The target was an AcrR family transcriptional regulator from Microbacteriaceae, possibly a single domain of it.

Target sequence: MTDTVRPPRQARSRDAWERVLAVGLDLLQTDGYEGLTVGEVCRRAKVSAPSIYARVDGLSGLVLAVYERGMTAVAATEDRRLAASDGTIEDVVGAMAAVFAEHRALLRAVISRAAADPALLTRGAVLSRAVIDRFAAALDSVQPEQALTLMRAVYTECSFRAMYGSTFWSDEDETDEAFVARLIAFARRLADGTAAP

Starting minibinder sequence: SEALDELLEWFKEQSDVFLAVIKVLEDQLAQADPSEREDLKNELNARLFQFVQFVKIFKKAYANLMKEEEEEERRRRRRRR

Computed backbone of the complex, before any changes:
């Protein structure tokens, strides 16, 4: 399905719709999929239910619109972080970790739900391939096949941390700084191990 | 179906990555100084555990997609009556 959101007609309506999406995204990040309801969005965004239904088909449509807004924001962060990177393992891997850190609550909600929701897993697979390809292409310091393997492994590590948290691999709570340092060291180890003889 | 085929292809792609990483770590462990061995063993074990969890996630999602397609097919059959 392509686009189920009907665009607002006036500037005031655009502002209200932006509030709906912002509130919906906050609810998803705070309370998960169960917290995102039309009633709670109406209460917090100060909009009527008819104004929401004018743009989307029910709760399912609202959930999809909120999800798409959140993933659009993730993509924008990916673009900014990659544009600022210098193509080294340190910068490109750091950029991917920064994307996950900036969108931690959203990505945890989506990734954790994917195990119970095959449509989200399928959509996530498409998005993950695209972002991995883009980050691998930005990694100038290794051969393209090495870059792809490396960024797939890095993405996987970031995804597991988002899903299971900082204590999944050890009893101590690993700081984001310690995680990024470990991730960069891991990536360098892979680059050395996959280099052509 | 197309959705099932795409999910299986994605699973294969990610599995190949897990196996390549495990192979790299195994080779490095075989050549490691004693001072590096414990850290490399810990990394290898973490990646093996990660792979097992990935397979569990995939199996659950695949089973759920199979159920959803069976229910959609039943709905289509009832509408044709």

All structures and binding outcomes were predicted from modelled interfaces, and none was measured.

Step 1 introduced Q28D/A46L/R47M, and once these were in the sequence, predicted affinity was about unchanged. In the binder's first helix, Asp28 traded the glutamine's hydrogen bond to the backbone of target Arg189 for a salt bridge with that residue. In the second helix, Leu46 rested on target Trp169, as alanine had. Met47 stayed against target Phe186, but gave up both the arginine's salt bridge to target Glu157 and its like-charge encounter with target Arg182. Gains and losses may have cancelled, and the starting design remained the baseline.

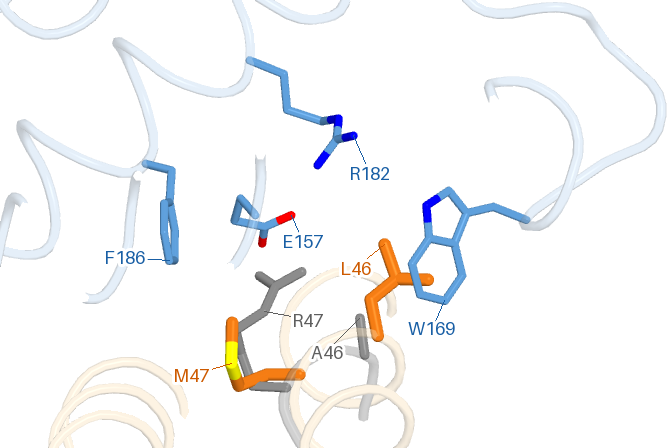
R47M and A46L near target Glu157, Trp169, Arg182 and Phe186, with old side chains gray, new ones orange and target residues blue. Each close-up shows one of several predicted models, with close polar atoms joined by dashes; some don't hold up in repeat predictions, and the text doesn't count them.

When L7E/R47A/E68Y was applied in step 2, predicted binding weakened. Binder Leu7 had lain against target Leu121, Arg47 against Glu157 and Phe186, and Glu68 against Pro118. The variant could not be placed reliably on the target, so its contacts were unknown. A charge beside the nonpolar Leu121 was a plausible cost, but no replacement could be blamed individually, and none was kept.

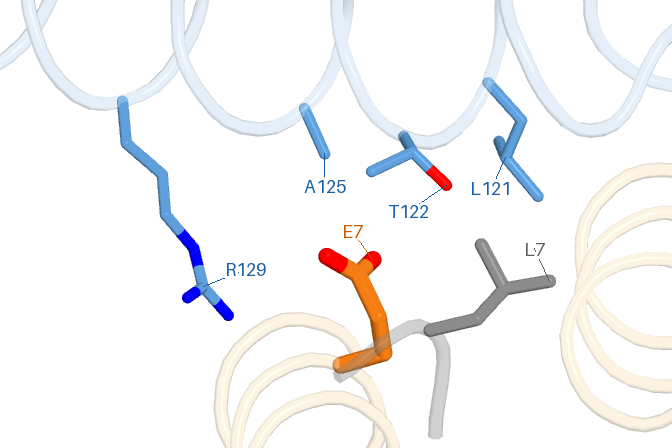
L7E with target Leu121, Thr122, Ala125 and Arg129.

With V17T present in step 3, the binder's modelled hold on the target tightened greatly. Val17, in the first helix, had nestled against target Arg152 and Ala153. Threonine, nearly the same shape, preserved that fit and added a hydrogen bond to Arg152. Elsewhere, binder Trp10 gained a hydrogen bond to target Ser128, while binder Lys60 left target Ala115. The likely lesson was that a hydroxyl suited the neighbouring arginine better than a methyl group did. Thr17 entered the baseline.

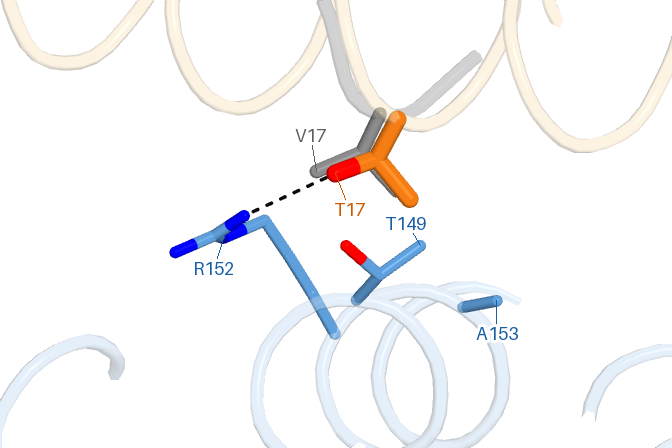
V17T with target Thr149, Arg152 and Ala153.

For A3M/A46I in step 4, the predicted effect on binding was favorable. Binder Ala3 had made no lasting contact, whereas the longer methionine reached target Pro118, Ala119 and Thr122. Ile46 offered target Trp169 more nonpolar surface than alanine had. Among other shifts, binder Gln14 gained a hydrogen bond to target Thr156, and binder Trp10 lost its bond to Ser128. Broader hydrophobic contact probably helped, though the credit could not be divided. Both replacements were carried forward.

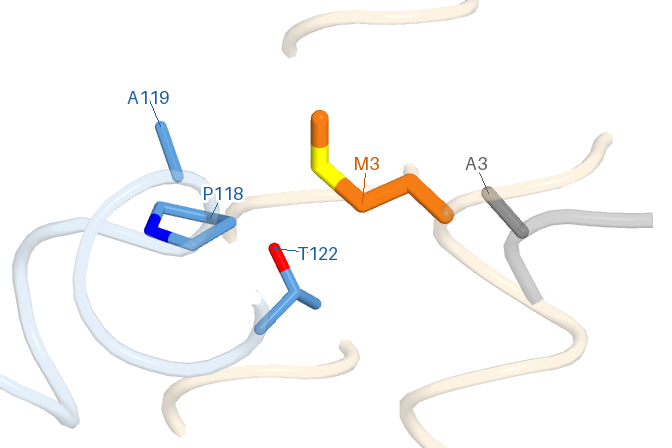
A3M with target Pro118, Ala119 and Thr122.

Once F49M was in the sequence in step 5, computed affinity was essentially the same. Phe49, in the binder's second helix, had touched target Phe168 and Trp169, while methionine reached only Trp169. The contact with Phe168 thus seemed dispensable, but with nothing gained, the baseline kept Phe49.

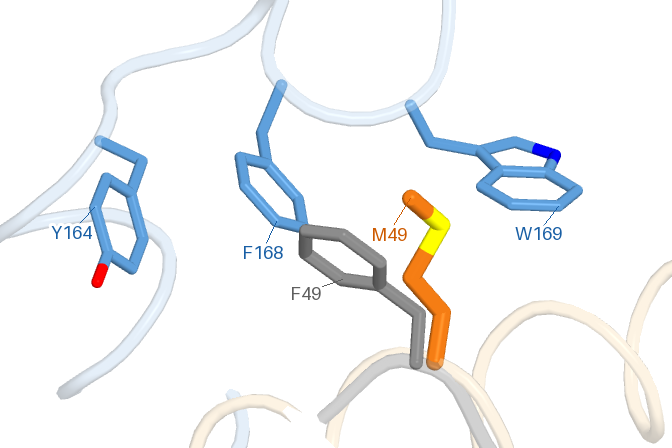
F49M with target Tyr164, Phe168 and Trp169.

When Q53E was applied in step 6, predicted binding persisted about unchanged. Binder Gln53 had leaned on target Phe160 and hydrogen-bonded to Tyr164, and glutamate did the same. Their similar length and shared ability to accept a hydrogen bond probably made them interchangeable. Gln53 stayed.

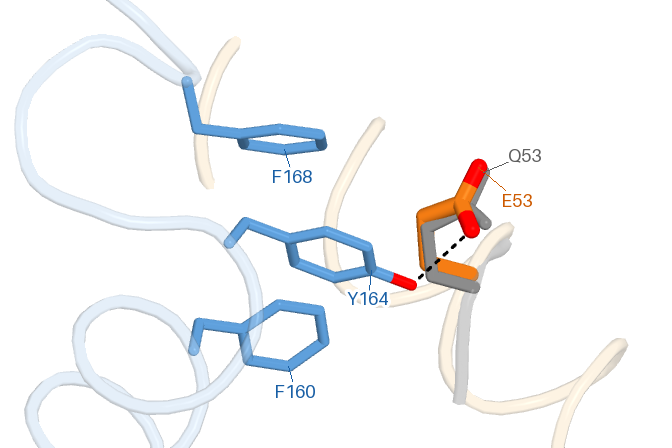
Q53E with target Phe160, Tyr164 and Phe168.

With T17V/I46A/F49M present in step 7, the binder's predicted hold loosened sharply. Val17 could not form threonine's hydrogen bond to target Arg152, Ala46 only grazed target Trp169, and Met49 again lost target Phe168. Since F49M alone had been neutral and V17T alone had brought a large gain, the reversal at position 17 was the leading suspect. The smaller side chain at 46 may have added to the loss. The baseline was retained.

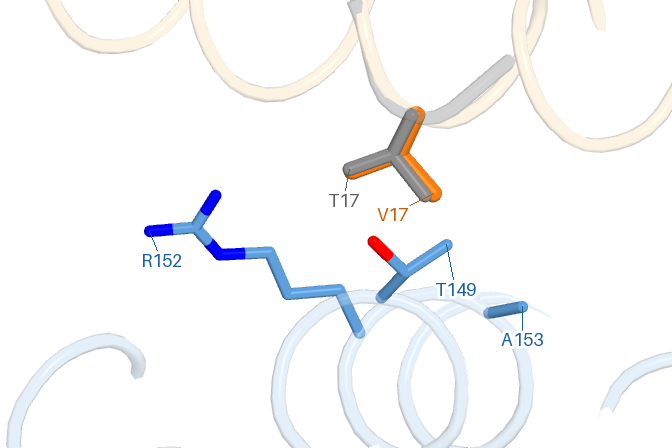
T17V with target Thr149, Arg152 and Ala153.

For E68H in step 8, the computed effect on binding was negligible. Histidine, far along the binder's second helix, met target Pro118 just as glutamate had. Lying against a proline ring apparently did not require a negative charge, and the replacement was not adopted.

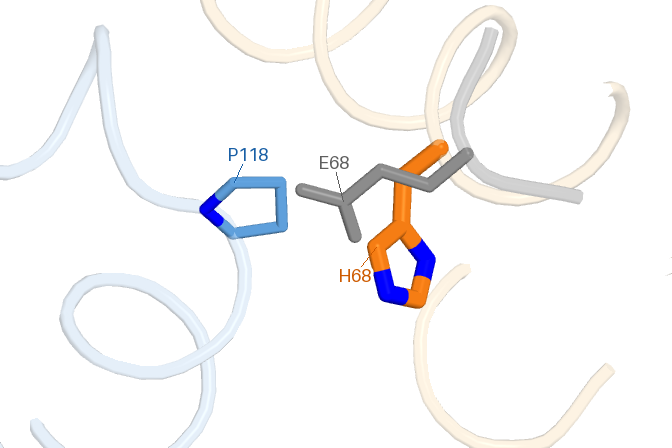
E68H with target Pro118.

Once A61F was in the sequence in step 9, predicted affinity was far lower. Ala61, in the binder's second helix, had only brushed target Ala115, Pro118 and Leu121. Phenylalanine pressed against Pro118 and Leu121, but the binder's first helix changed its contacts: Met3 lost target Ala119, Glu6 lost target Val126, and Gln14 lost its hydrogen bond to target Thr156, although Leu7 gained target Thr122. The bulky ring may have acted as a wedge, improving local contact at the expense of the overall fit. Ala61 remained.

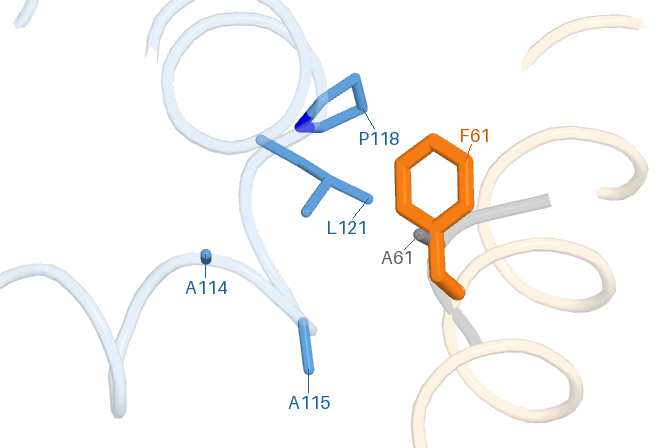
A61F with target Ala114, Ala115, Pro118 and Leu121.

When Q50K/E68H was applied in step 10, modelled binding stayed much as before. Binder Gln50 had hydrogen-bonded to target Glu157 and touched Phe160. Lysine kept Phe160, reached target Trp169 and formed a salt bridge with Glu157, but also brought its positive charge near target Arg182. Repulsion may therefore have offset attraction. Binder His68 again lay on target Pro118, and neither replacement was kept.

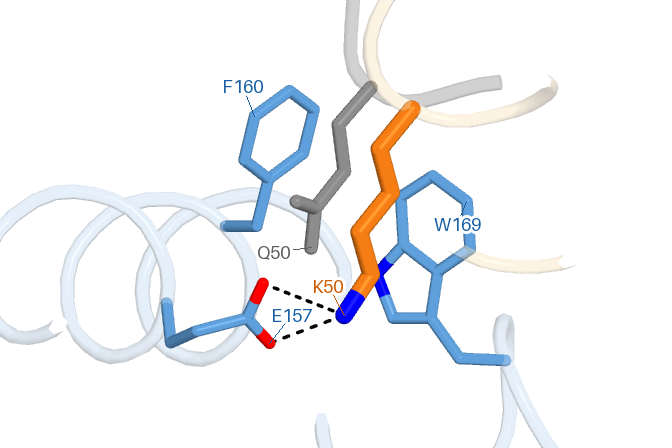
Q50K with target Glu157, Phe160 and Trp169.

With I46L present in step 11, the binder's predicted grip held steady. Leucine covered target Trp169 as isoleucine had, suggesting that the broad indole ring accepted either branching pattern. The baseline kept Ile46.

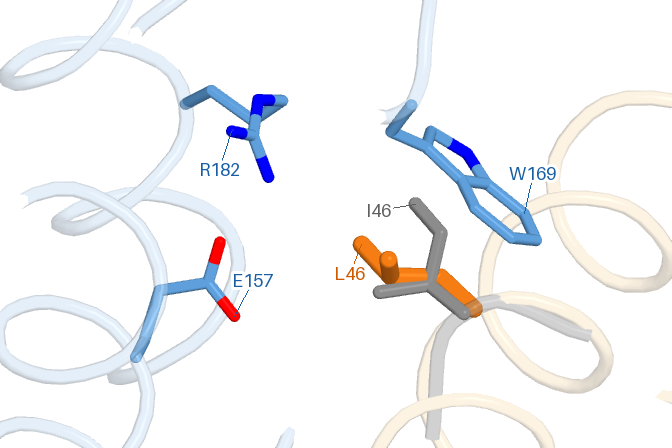
I46L with target Glu157, Trp169 and Arg182.

For D5K/E9R/K60T in step 12, the predicted effect on binding was favorable. Binder position 5 had no stable target contact before or after. Glu9 had scarcely reached target Arg129, whereas Arg9 lay against it despite their like charges. On the second helix, the shorter Thr60 retained lysine's contact with target Ala115 but lost Ala116. These contacts did not explain the gain, and no replacement was tested alone. All three joined the baseline.

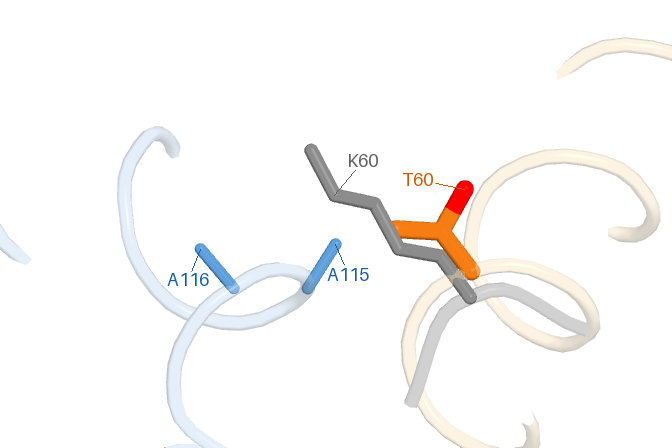
K60T with target Ala115 and Ala116.

Once Q53E was placed in this baseline in step 13, expected affinity was again about unchanged. Here binder Gln53 touched target Phe160 without bonding to Tyr164, and glutamate restored that hydrogen bond. An added polar contact can be worth little when it displaces bonds to water, which may have happened here. Gln53 was retained.

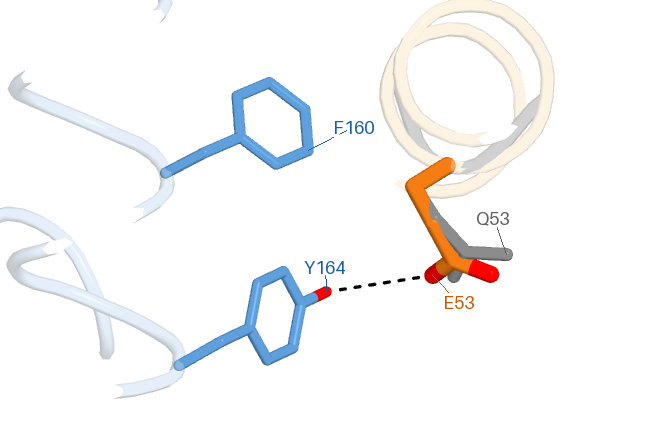
Q53E with target Phe160 and Tyr164.

When A61G was applied in step 14, predicted binding hardly moved. Binder Ala61 now rested on target Ala115, while glycine only skimmed Ala115, Pro118 and Leu121. Together with the phenylalanine result, this suggested that staying small mattered more at position 61 than making contact. Alanine stayed in the baseline.

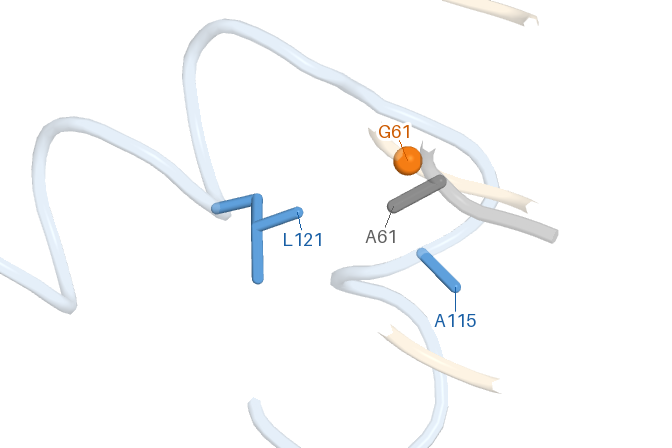
A61G with target Ala115 and Leu121.

With R47Q present in step 15, the binder's computed hold tightened. Binder Arg47 had formed a salt bridge with target Glu157 while sitting close to the positive target Arg182. Neutral glutamine hydrogen-bonded to Glu157 and remained against target Phe186. Binder Glu43 also gained a salt bridge with Arg182, though it came near the like charge of Glu157, and binder Gln50 lost its bond to Glu157.

The probable advantage was that glutamine removed a repulsion while still giving Glu157 a polar partner. Methionine and alanine, tried earlier at position 47, could not have supplied that partner, although accompanying replacements clouded those comparisons. Gln47 was carried forward.

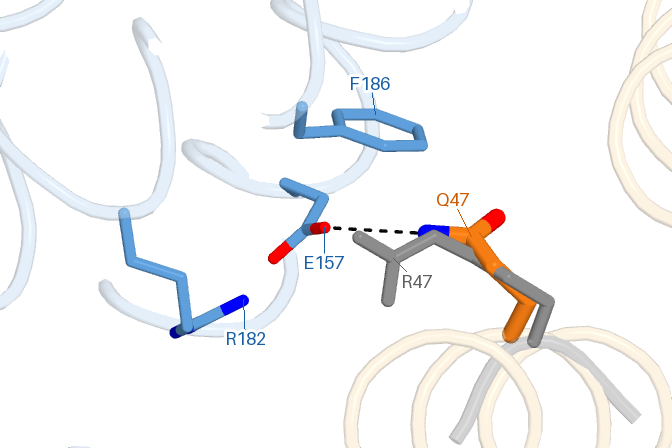
R47Q with target Glu157, Arg182 and Phe186.

For I46L in step 16, the modelled effect on binding was once more negligible. Binder Ile46 had touched target Trp169 and Arg182, while leucine touched Trp169 and Phe168. Coverage of the tryptophan seemed to matter more than which neighbour was also reached, and Ile46 stayed.

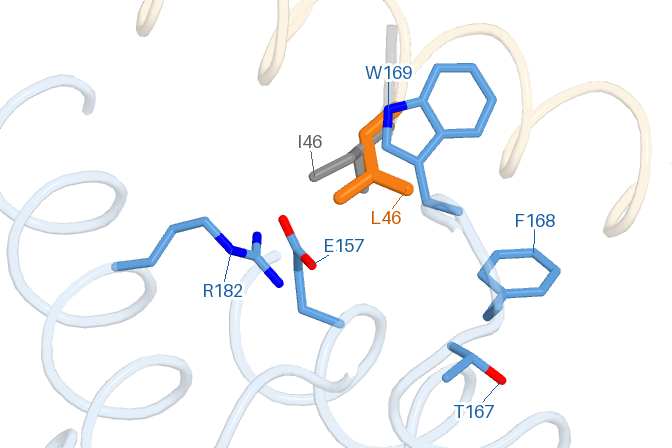
I46L with target Glu157, Thr167, Phe168, Trp169 and Arg182.

Once Q28F was in the sequence in step 17, predicted affinity was about the same. Binder Gln28 had hydrogen-bonded to the backbone of target Arg189, whereas phenylalanine lay across Arg189 and Gly193. The added surface contact may have compensated for the lost bond, and the baseline kept Gln28.

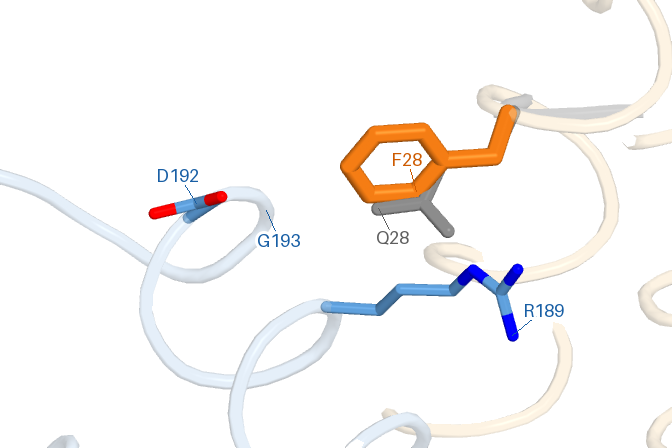
Q28F with target Arg189, Asp192 and Gly193.

The best design overall was the baseline set in step 15, carrying A3M/D5K/E9R/V17T/A46I/R47Q/K60T. It was predicted to bind far better than the starting design, and its interface was modelled with confidence.

Final sequence: SEMLKELLRWFKEQSDTFLAVIKVLEDQLAQADPSEREDLKNELNIQLFQFVQFVKIFKTAYANLMKEEEEEERRRRRRRR

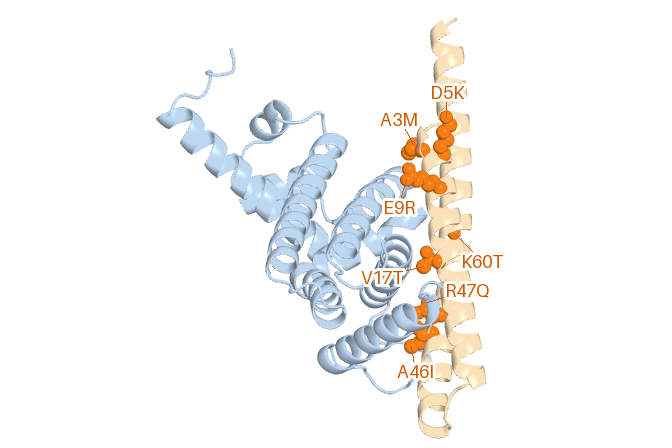
The whole final complex, with the target pale blue, the binder pale orange and side chains that differ from the start as orange spheres.

On the binder's first helix, the predictions most clearly favored threonine at 17, a compact side chain able to hydrogen-bond to target Arg152. Around it, the final model had nonpolar Leu7 and Trp10 on target Leu121, Phe18 on target Thr156, and Val21 and Val24 on target Leu190. Binder Glu6 and Glu13 paired with target Arg129, and Gln14 bonded to Thr156. Most of these supporting positions were never varied.

On the second helix, the predictions favored a neutral polar residue at 47, near target Glu157 and Arg182. They also favored a branched hydrophobic residue at 46 on target Trp169, a gain seen jointly with methionine at binder position 3. Binder Phe49, Gln50, Gln53 and Ile57 covered the target's aromatic patch around Phe160 and Trp169. Lys5, Arg9 and Thr60 were supported only as a group, while positions 28, 49, 50, 53 and 68 accepted alternatives without benefit. The predictions argued against a bulky ring at 61, against losing the hydroxyl at 17, against a positive charge at 47 and, less certainly, against a charged residue in place of Leu7.